An isoleucine near the far end of this target is a natural meeting point: in the starting design, three side chains from one binder helix converge on it. It belongs to a helical surface that is mostly greasy, edged with lysines and glutamates, so a binder here has to satisfy both oil and charge.

The target is a ribbon-helix-helix protein of the CopG family from Blautia, possibly just one domain of it. Such proteins are typically DNA-binding regulators. Every structure and every binding effect described here comes from computation; nothing was measured in a laboratory.

Target sequence: MDKTKRKISLSRECSDRLDEEMKRTGVSRSSIVEESLKEYFSMGSEIKDHIRHETKIILCHSICEITEGTNLIKKKKTEQGVKKIESEIKKLCQIL
Starting binder, 89 residues: PSRAERKAALIASGGGTLPAITAELRRAIEEGRARGLSVPETVDLLKNMRSMLQRALLVFDDASDEEISEFADTAKEVATLAIEPLLSQ

Computed backbone of the complex, before any changes:
């Protein structure tokens, strides 16, 4: 297995806990950190899934509002319709 | 510049009718469908749509009901092209 080296700075408390865990389990410092990072990335994936859900709600709302804006244009409420669509496009560009 | 000046400039550029504006949007849609859109290209499409909406405001009064309806349908199609792929991610 290929490994890369990286230097990180830890608080004294965190470093001491890392050393204590290494002594308790017999697992190397590197392995403890790697497993902790894998767990953190798994949590990060769950956070990303939550953010994706919130983004999808916003996207669904935006298509509904744009559709309403096009309906306003068809009803000759052209300025109102254009303003609604532009507002939603601006929100979308900020998310993306 | 005044509304009249902006309309005159648009007409001088050759994009001063609603069907012409709709045709520009439709070409952008067809190109995006043919090759797909990256996120930056999607943002560019949405920015172009904002520009086209502002141009359309200048010439809606000159357009028939059918031309207005076709523009509105095309604008909805831009939104679909931009948003629906993001919903599937």
């Amino acid at each position: 297995m290929d490994k890369t080296k990286r230097k990180i700075s830890l608080s004294r408390e965190c470093s001491d806990r890392l050393d204590e865990e290494m002594k308790r389990t017999g697992v190397s410092r590197s392995s403890i950190v790697e497993e902790s990072l894998k767990e953190y990335f798994s949590m990060g994936s769950e956070i990303k899934d939550h953010i994706r859900h919130e983004t999808k709600i916003i996207l669904c709302h935006s298509i509904c509002e744009i559709t309403e804006g096009t309906n306003l244009i068809k009803k000759k409420k052209t300025e109102q319709g254009v303003k609604k669509i532009e507002s939603e496009i601006k929100k979308l560009c900020q998310i993306l | 510049p005044s509304r009249a000046e902006r309309k005159a400039a648009l007409i001088a550029s050759g994009g001063g009718t609603l069907p012409a504006i709709t045709a520009e949007l439709r070409r952008a849609i067809e190109e995006g469908r043919a090759r797909g859109l990256s996120v930056p290209e999607t943002v560019d499409l949405l920015k172009n749509m904002r520009s086209m909406l502002q141009r359309a405001l200048l010439v809606f009064d000159d357009a028939s009901d059918e031309e207005i309806s076709e523009f509105a349908d095309t604008a909805k199609e831009v939104a679909t092209l931009a948003i629906e792929p993001l919903l599937s991610q």

That isoleucine is the target's Ile89, met by the binder's Leu46, Met49 and Arg50. These sit on the binder's helix 3, which runs along the target from Leu96 to Ile73. Helix 4 covers the neighboring stretch, from the target's Lys76 and Lys74 down to Leu59. Each round below changes the current lead, which at first is the starting design.

## Round 1: positions 49, 72 and 89

Mutant: phenylalanine in place of Met49, glutamate in place of Ala72 and tryptophan in place of Gln89; predicted classification: strongly affinity-reducing. The lead stays as it was. Met49 had rested on the target's Ile89, Ala72 on Thr70, Ile73 and Lys74, and the backbone of Gln89 had hydrogen-bonded to Lys56. With all three changes, the model can't place the binder reliably. All three new side chains are larger than the old ones, so crowding is a possible cause, but the round can't say which change matters.

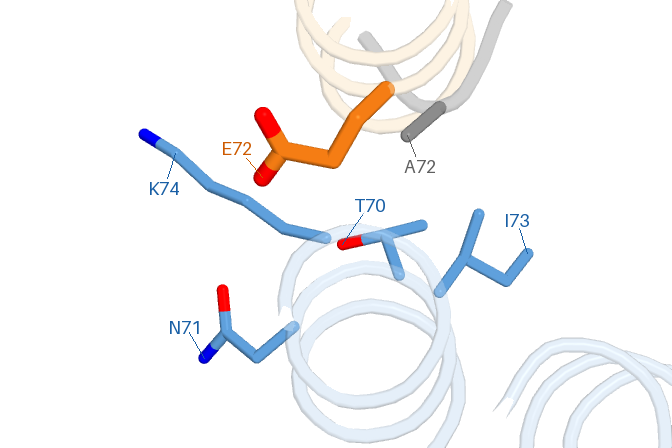
Close-up of glutamate in place of Ala72, with the old side chain in gray, the new one in orange and the target's Thr70, Asn71, Ile73 and Lys74 in blue. These views use one predicted model apiece and draw its polar contacts as dashes; only those that persist from model to model count as bonds in the text.

## Round 2: position 73

Judged against the current lead, leucine in place of Asp73 is predicted to confer greatly diminished binding to the target. The change is dropped. Asp73, on helix 4, forms a salt bridge with the target's Lys74. Leucine has no charge to offer that lysine, which probably explains the loss, and the predicted complex no longer settles into a dependable arrangement.

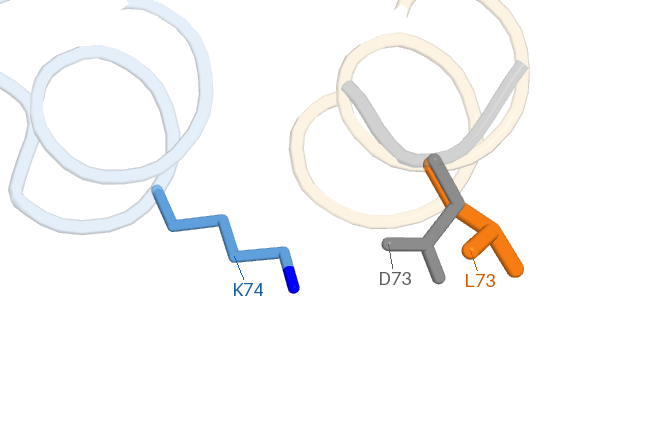
Close-up of leucine in place of Asp73, with the target's Lys74.

## Round 3: position 57

When glutamine replaces Leu57, the complex with the target is predicted to be tighter. The change is carried forward. Leu57, on helix 3, had packed against the target's Glu79 and Val82; glutamine only grazes them, and Leu46 loses its contact with Cys93. Contacts alone would not forecast a gain. One inference is that a polar side chain is more at ease than a greasy one beside a charged glutamate.

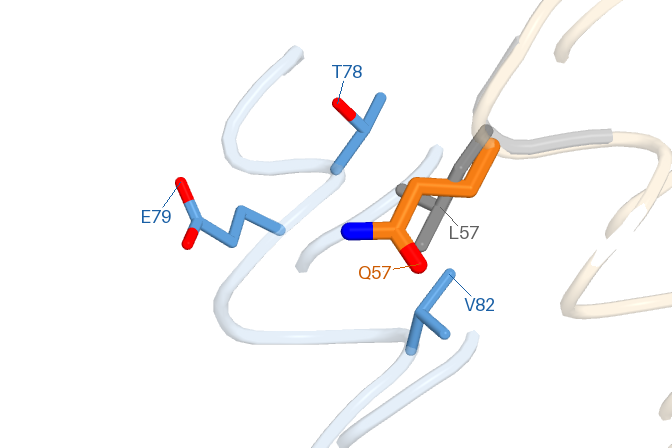
Close-up of glutamine in place of Leu57, with the target's Thr78, Glu79 and Val82.

## Round 4: positions 60, 73 and 87

Mutant: leucine in place of Phe60, arginine in place of Asp73 and phenylalanine in place of Leu87; predicted classification: strongly affinity-reducing. The current lead, now carrying Gln57, is kept. In it, Phe60 packs on the target's Ile73, Thr78 and Val82, Asp73 pairs with Lys74, and Leu87 packs on Lys56, Leu59 and Cys60 while its backbone hydrogen-bonds to Lys56. The variant has no trustworthy predicted pose. Arginine would put positive charge opposite a lysine, a likely contributor, though the three changes are not separated.

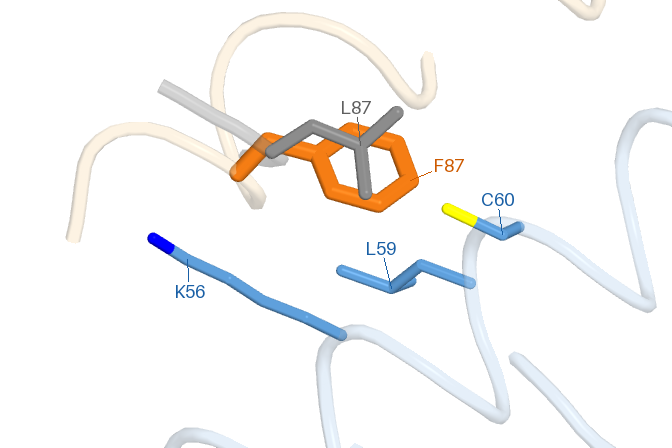
Close-up of phenylalanine in place of Leu87, laid onto the earlier design's pose, with the target's Lys56, Leu59 and Cys60.

## Round 5: position 49

Judged against the current lead, tyrosine in place of Met49 is predicted to confer greatly diminished binding to the target. It is not kept. Yet the tyrosine still packs on the target's Ile89 and adds Ile85, while the binder's Phe71 picks up Ile73. The contacts don't explain the drop. Perhaps the bulkier ring carries a cost that a contact list misses.

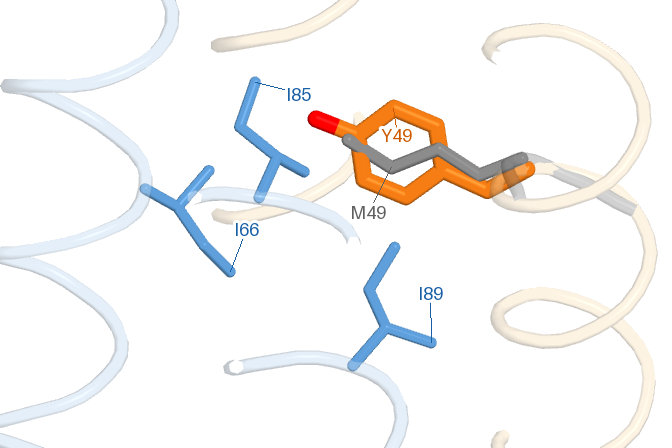
Close-up of tyrosine in place of Met49, with the target's Ile66, Ile85 and Ile89.

## Round 6: position 57

When histidine replaces Gln57, the complex with the target is predicted to be no different. The lead keeps its glutamine. Histidine packs on the target's Glu79 and Val82, where glutamine only grazes them, but the fuller contact brings no predicted benefit. Both side chains are polar, which may be why they perform alike here.

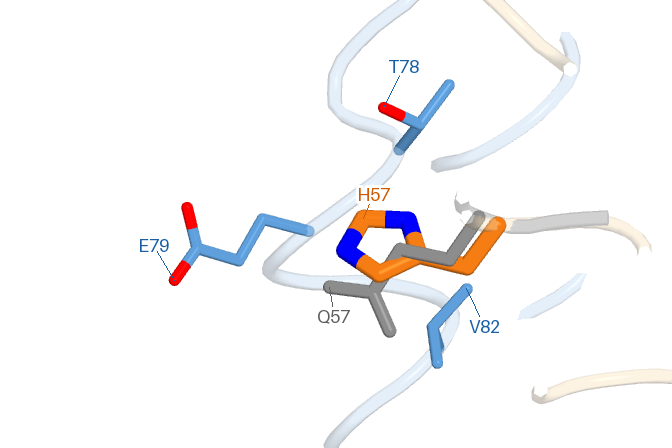
Close-up of histidine in place of Gln57, with the target's Thr78, Glu79 and Val82.

## Round 7: positions 46, 76 and 87

Mutant: proline in place of Leu46, phenylalanine in place of the binder's Lys76 and tyrosine in place of Leu87; predicted classification: strongly affinity-reducing. The lead is unchanged. Leu46 had packed on the target's Ile89 and Leu92, the binder's Lys76 on Thr67 and Thr70, and Leu87 on Lys56, Leu59 and Cys60. None of these contacts can be read with confidence in the variant. Proline tends to disrupt helices, and position 46 lies within one, so it is a suspect, but not a proven one.

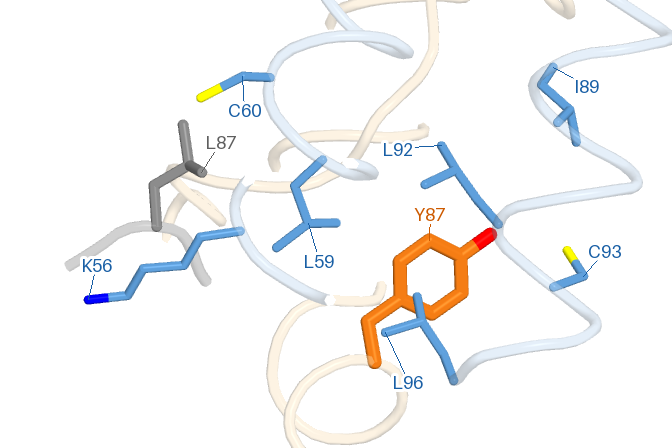
Close-up of tyrosine in place of Leu87, laid onto the earlier design's pose, with the target's Lys56, Leu59, Cys60, Ile89, Leu92, Cys93 and Leu96.

## Round 8: position 46

Judged against the current lead, isoleucine in place of Leu46 is predicted to confer greatly diminished binding to the target. Leucine stays. The two side chains have the same atoms and the same greasiness, but they branch at different points. Leucine packs firmly on the target's Ile89 and Leu92; isoleucine brushes lightly against those two, Cys93 and Leu96. Shape, rather than greasiness, is the probable difference.

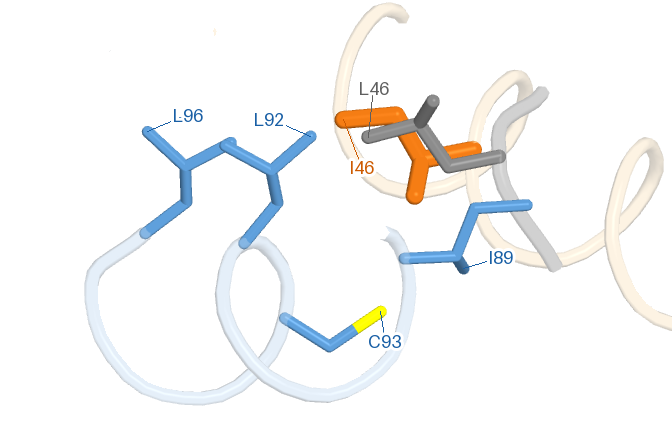
Close-up of isoleucine in place of Leu46, with the target's Ile89, Leu92, Cys93 and Leu96.

## Round 9: positions 39, 76 and 80

When isoleucine replaces Val39, glutamine replaces the binder's Lys76 and arginine replaces Thr80, the complex with the target is predicted to be tighter. All three changes are carried forward. Val39 had only skimmed the target's Leu96; the larger isoleucine packs on it. Gln76 trades packing on Thr67 and Thr70 for a hydrogen bond to Thr67. Arg80 has no lasting contact, where Thr80 had lightly touched Ile63. Better contact at Leu96 may help, but the gain belongs to the set.

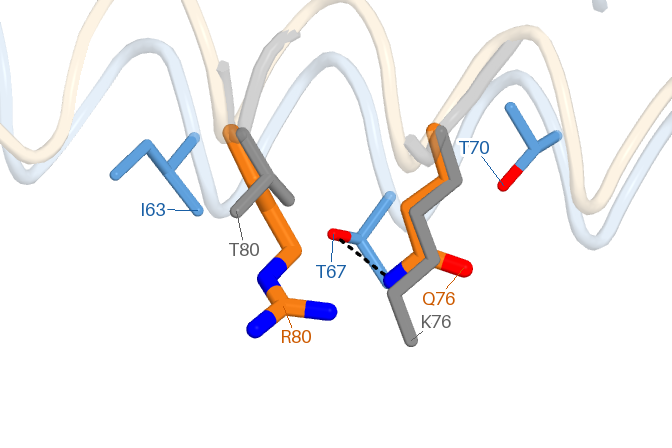
Close-up of glutamine in place of the binder's Lys76 and arginine in place of Thr80, with the target's Ile63, Thr67 and Thr70.

## Round 10: position 89

Mutant: asparagine in place of Gln89; predicted classification: affinity-neutral. The lead keeps glutamine. This residue, near the binder's end, hydrogen-bonds to the target's Lys56 through its backbone, and that bond survives the change, which plausibly explains the even result. Elsewhere, Gln76 gains packing on Thr70 and Gln57 loses Val82.

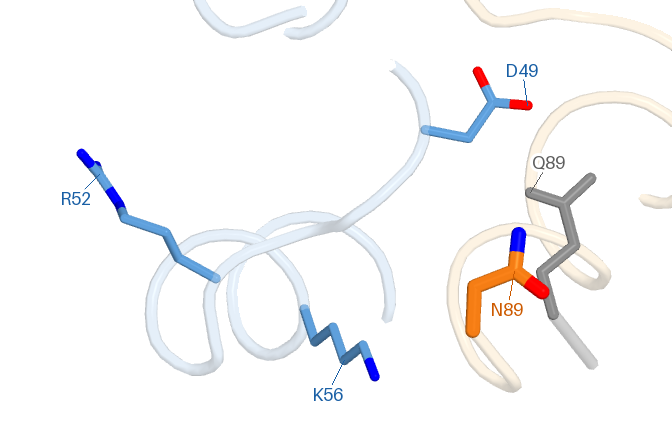
Close-up of asparagine in place of Gln89, with the target's Asp49, Arg52 and Lys56.

## Round 11: position 87

Judged against the current lead, glutamine in place of Leu87 is predicted to confer diminished binding to the target. The change is dropped. Leu87 packs on the target's Lys56, Leu59 and Cys60; glutamine keeps only Leu59. Ile39 also loses Leu96, and the binder's Lys47 loses Cys93. A polar side chain is probably a poorer partner for this largely greasy patch.

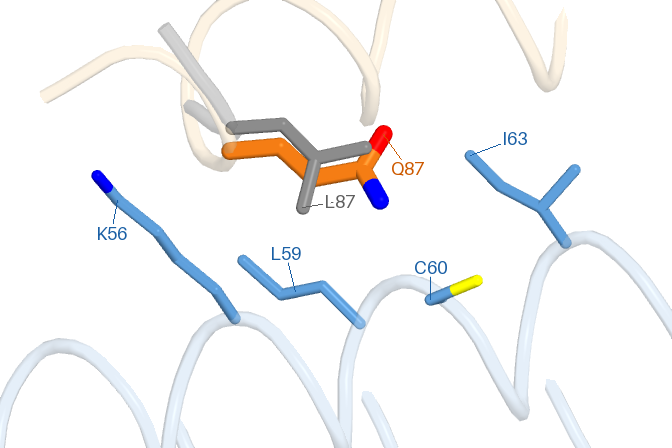
Close-up of glutamine in place of Leu87, with the target's Lys56, Leu59, Cys60 and Ile63.

## Round 12: positions 53, 79 and 89

When alanine replaces Leu53, threonine replaces Ala79 and asparagine replaces Gln89, the complex with the target is predicted to be no different. The lead stands. Leu53 had packed on the target's Val82 and Ile85, and small Ala53 just grazes Val82. Thr79 keeps Ile66 and adds Ile63. Asn89 loses the backbone hydrogen bond to Lys56, and Ala72 loses Ile73, but Gln54 packs on Glu86 and Gln57 both packs on and hydrogen-bonds to Thr78. Gains and losses may simply offset each other.

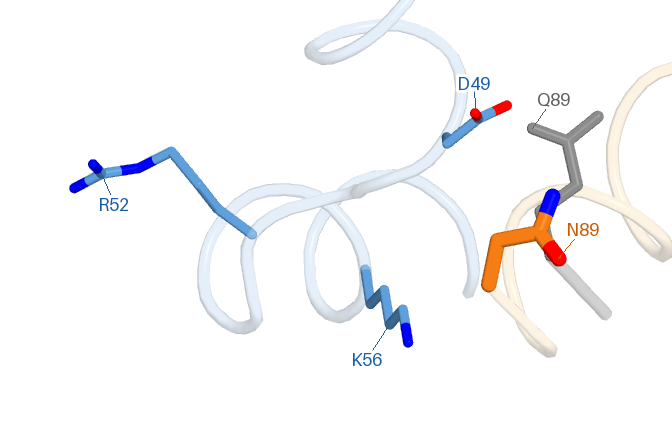
Close-up of asparagine in place of Gln89, with the target's Asp49, Arg52 and Lys56.

## Round 13: positions 60, 72 and 79

Mutant: glutamine in place of Phe60, glutamate in place of Ala72 and tyrosine in place of Ala79; predicted classification: strongly affinity-reducing. Nothing is carried forward. Phe60 had covered the target's Ile73, Thr78 and Val82, Ala72 had sat on Thr70, Ile73 and Lys74, and Ala79 on Ile66. The model finds no reliable placement for the variant. Two small alanines become much larger side chains and a greasy ring becomes polar; any of these could hurt.

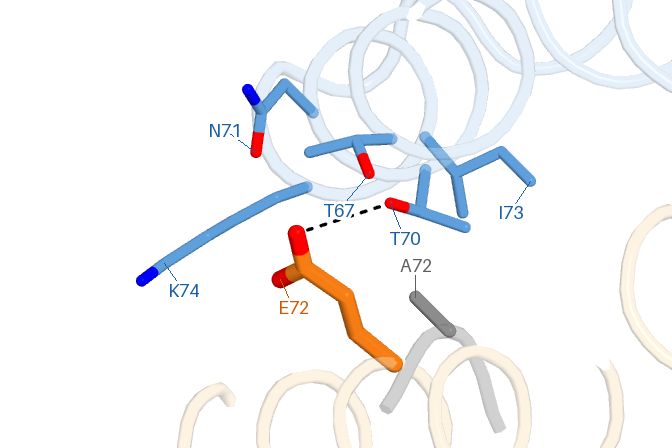
Close-up of glutamate in place of Ala72, with the target's Thr67, Thr70, Asn71, Ile73 and Lys74.

## Round 14: positions 46, 73 and 87

Judged against the current lead, the set of glutamine in place of Leu46, asparagine in place of Asp73 and lysine in place of Leu87 is predicted to confer greatly diminished binding to the target. The lead is retained. The set replaces two leucines that pack on greasy target residues with polar side chains, and removes the negative charge facing the target's Lys74. Each is a plausible loss, but the uncertain pose prevents a finer reading.

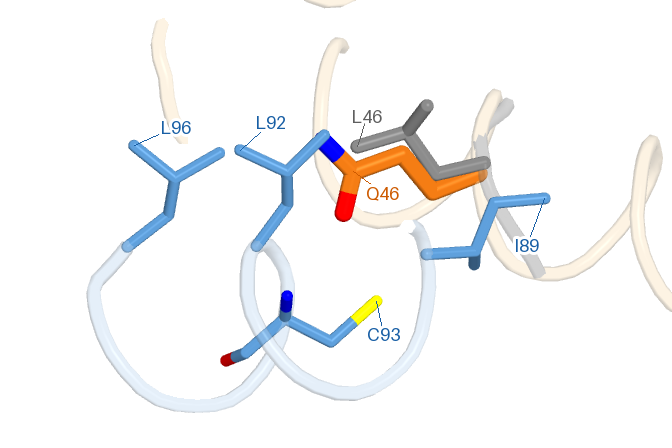
Close-up of glutamine in place of Leu46, laid onto the earlier design's pose, with the target's Ile89, Leu92, Cys93 and Leu96.

## Round 15: position 86

When valine replaces Leu86, the complex with the target is predicted to be much weaker. Leucine stays. Leu86, late in helix 4, packs on the target's Leu59 and Leu96. Valine, one carbon shorter, keeps Leu59 but loses Leu96, probably for lack of reach. Neighbors suffer too: Leu87 loses Leu59 and Cys60, and the binder's Lys47 loses Cys93.

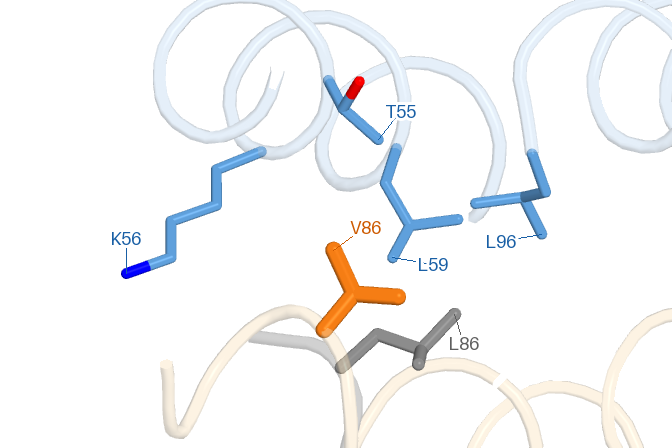
Close-up of valine in place of Leu86, with the target's Thr55, Lys56, Leu59 and Leu96.

## Round 16: positions 79, 87 and 89

Mutant: threonine in place of Ala79, glutamate in place of Leu87 and asparagine in place of Gln89; predicted classification: strongly affinity-reducing. The set is rejected. The binder shifts on the target. Thr79 packs on Ile63 and Ile66 and hydrogen-bonds to Thr67, and Gln76 gains hydrogen bonds to Thr70 and Asn71. Against that, Glu87 holds no lasting contact, Asn89 only grazes Arg52, and Ile39, Leu46 and Met49 lose Leu96, Leu92 and Ile89 respectively. Threonine and asparagine were also present in the even result of round 12, so suspicion falls on the charged Glu87, without proof.

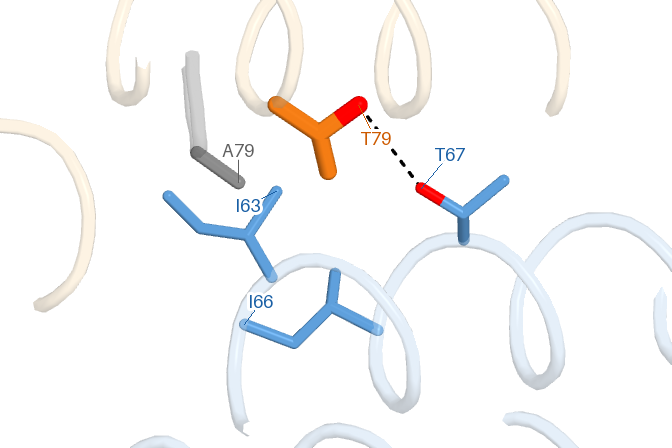
Close-up of threonine in place of Ala79, with the target's Ile63, Ile66 and Thr67.

## Round 17: positions 53, 69 and 87

Judged against the current lead, the set of methionine in place of Leu53, glutamine in place of Ser69 and asparagine in place of Leu87 is predicted to confer greatly diminished binding to the target. The lead holds. Met53 keeps the target's Val82 and Ile85 and adds Ile73, while Gln69 touches Lys74 as lightly as serine did. Asn87, however, has no lasting contact. Leu86 gains Lys56, but Ile39 loses Leu96, Ile68 loses Lys76 and Ile83 loses Leu92. The short, polar Asn87 is a reasonable suspect, though it was not tested alone.

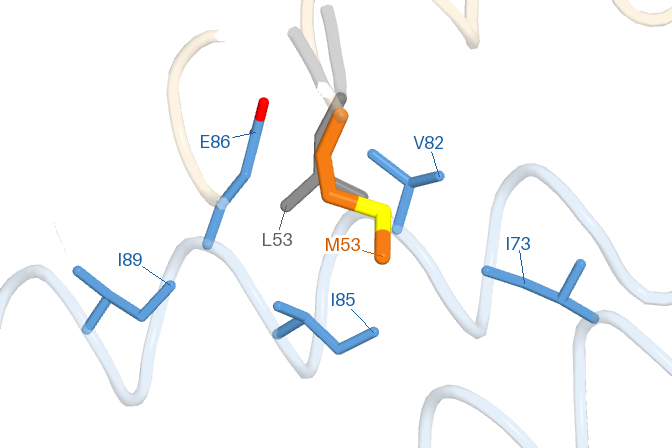
Close-up of methionine in place of Leu53, with the target's Ile73, Val82, Ile85, Glu86 and Ile89.

## Round 18: positions 49, 50 and 83

When tyrosine replaces Met49, isoleucine replaces Arg50 and asparagine replaces Ile83, the complex with the target is predicted to be much weaker. None is kept. Met49 and Arg50 both pack on the target's Ile89, and Ile83 packs on Leu59, Ile63 and Leu92. The variant's pose is too uncertain to interpret. Tyr49 alone already scored poorly in round 5, and polar Asn83 would face three greasy residues, so at least two changes may contribute.

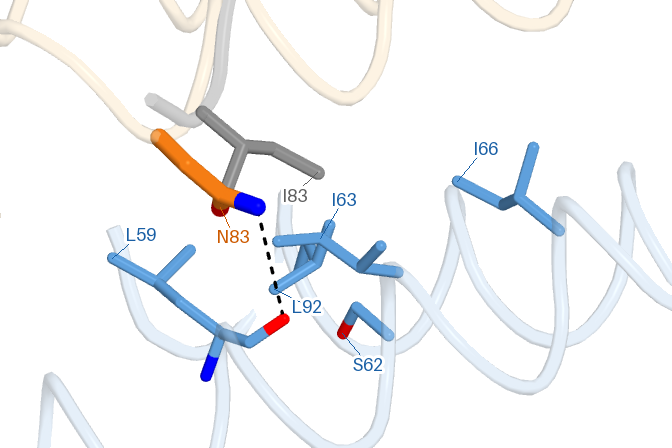
Close-up of asparagine in place of Ile83, with the target's Leu59, Ser62, Ile63, Ile66 and Leu92.

## Round 19: positions 65, 69 and 87

Mutant: glutamate in place of Asp65, leucine in place of Ser69 and tryptophan in place of Leu87; predicted classification: strongly affinity-reducing. The lead is unchanged. Glu65 still packs on the target's Lys76 but loses the salt bridge Asp65 made, despite having the same charge. Leu69 gains packing on Lys74. Trp87 merely brushes Cys60, and Ile39, Leu46 and Ile68 lose Leu96, Leu92 and Lys76. The bulky tryptophan may fit poorly, but the lost salt bridge could matter as well.

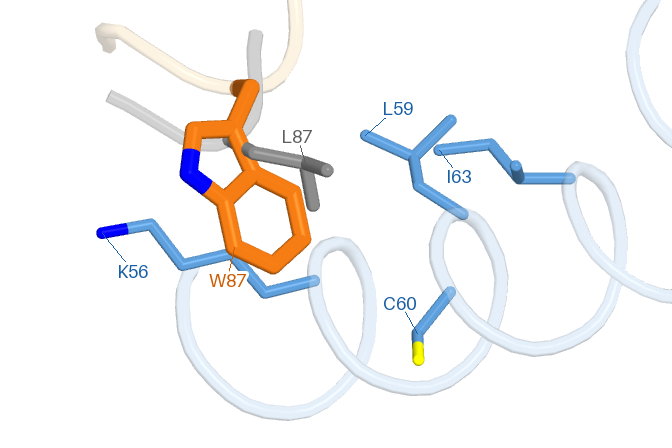
Close-up of tryptophan in place of Leu87, with the target's Lys56, Leu59, Cys60 and Ile63.

## The design that comes out on top

The best design is the one from round 9, carrying Ile39, Gln57, Gln76 and Arg80. It is predicted to bind far better than the starting design, though whether it binds at all is untested.

Final binder: PSRAERKAALIASGGGTLPAITAELRRAIEEGRARGLSIPETVDLLKNMRSMLQRAQLVFDDASDEEISEFADTAQEVARLAIEPLLSQ

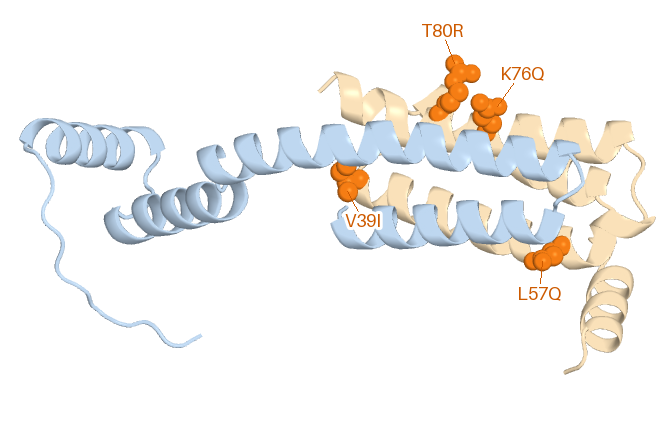
The whole final complex, with the target in pale blue, the binder in pale orange and the side chains that differ from the start as orange spheres.

## What this target wants from a binder

The predictions favor leucines where the binder meets the greasy surface around the target's Leu59, Ile89, Leu92 and Leu96. The evidence is clearest at positions 46 and 86, where even isoleucine or valine, tried alone, costs a great deal. At position 87, glutamine alone is worse, and every set containing another replacement there also fails, so leucine looks the safest choice. Met49 deserves similar respect: tyrosine alone is predicted to be much worse, even with its contacts intact.

Charge matters at the lysine edge. Asp73 opposite the target's Lys74 is best left alone, since leucine there is strongly unfavorable and the sets with arginine or asparagine fare no better. Asp65 opposite the target's Lys76 looks worth keeping, on weaker evidence.

Some positions welcome or tolerate change. Position 57, beside the target's Glu79, favors a polar side chain, with glutamine and histidine level. Position 89 accepts asparagine in place of glutamine. Isoleucine at 39, glutamine at 76 and arginine at 80 are favored together, with their separate shares unknown. Alanine at 53 and threonine at 79 were tolerated in one set.

What to avoid is polar or bulky replacement of the core leucines, and loss of negative charge facing Lys74. Large side chains at 72, and changes at 60 or 83, appeared only in failing sets, so caution there is sensible but unproven. The broadest lesson is that more contact doesn't always mean a better prediction: fit and chemistry count too.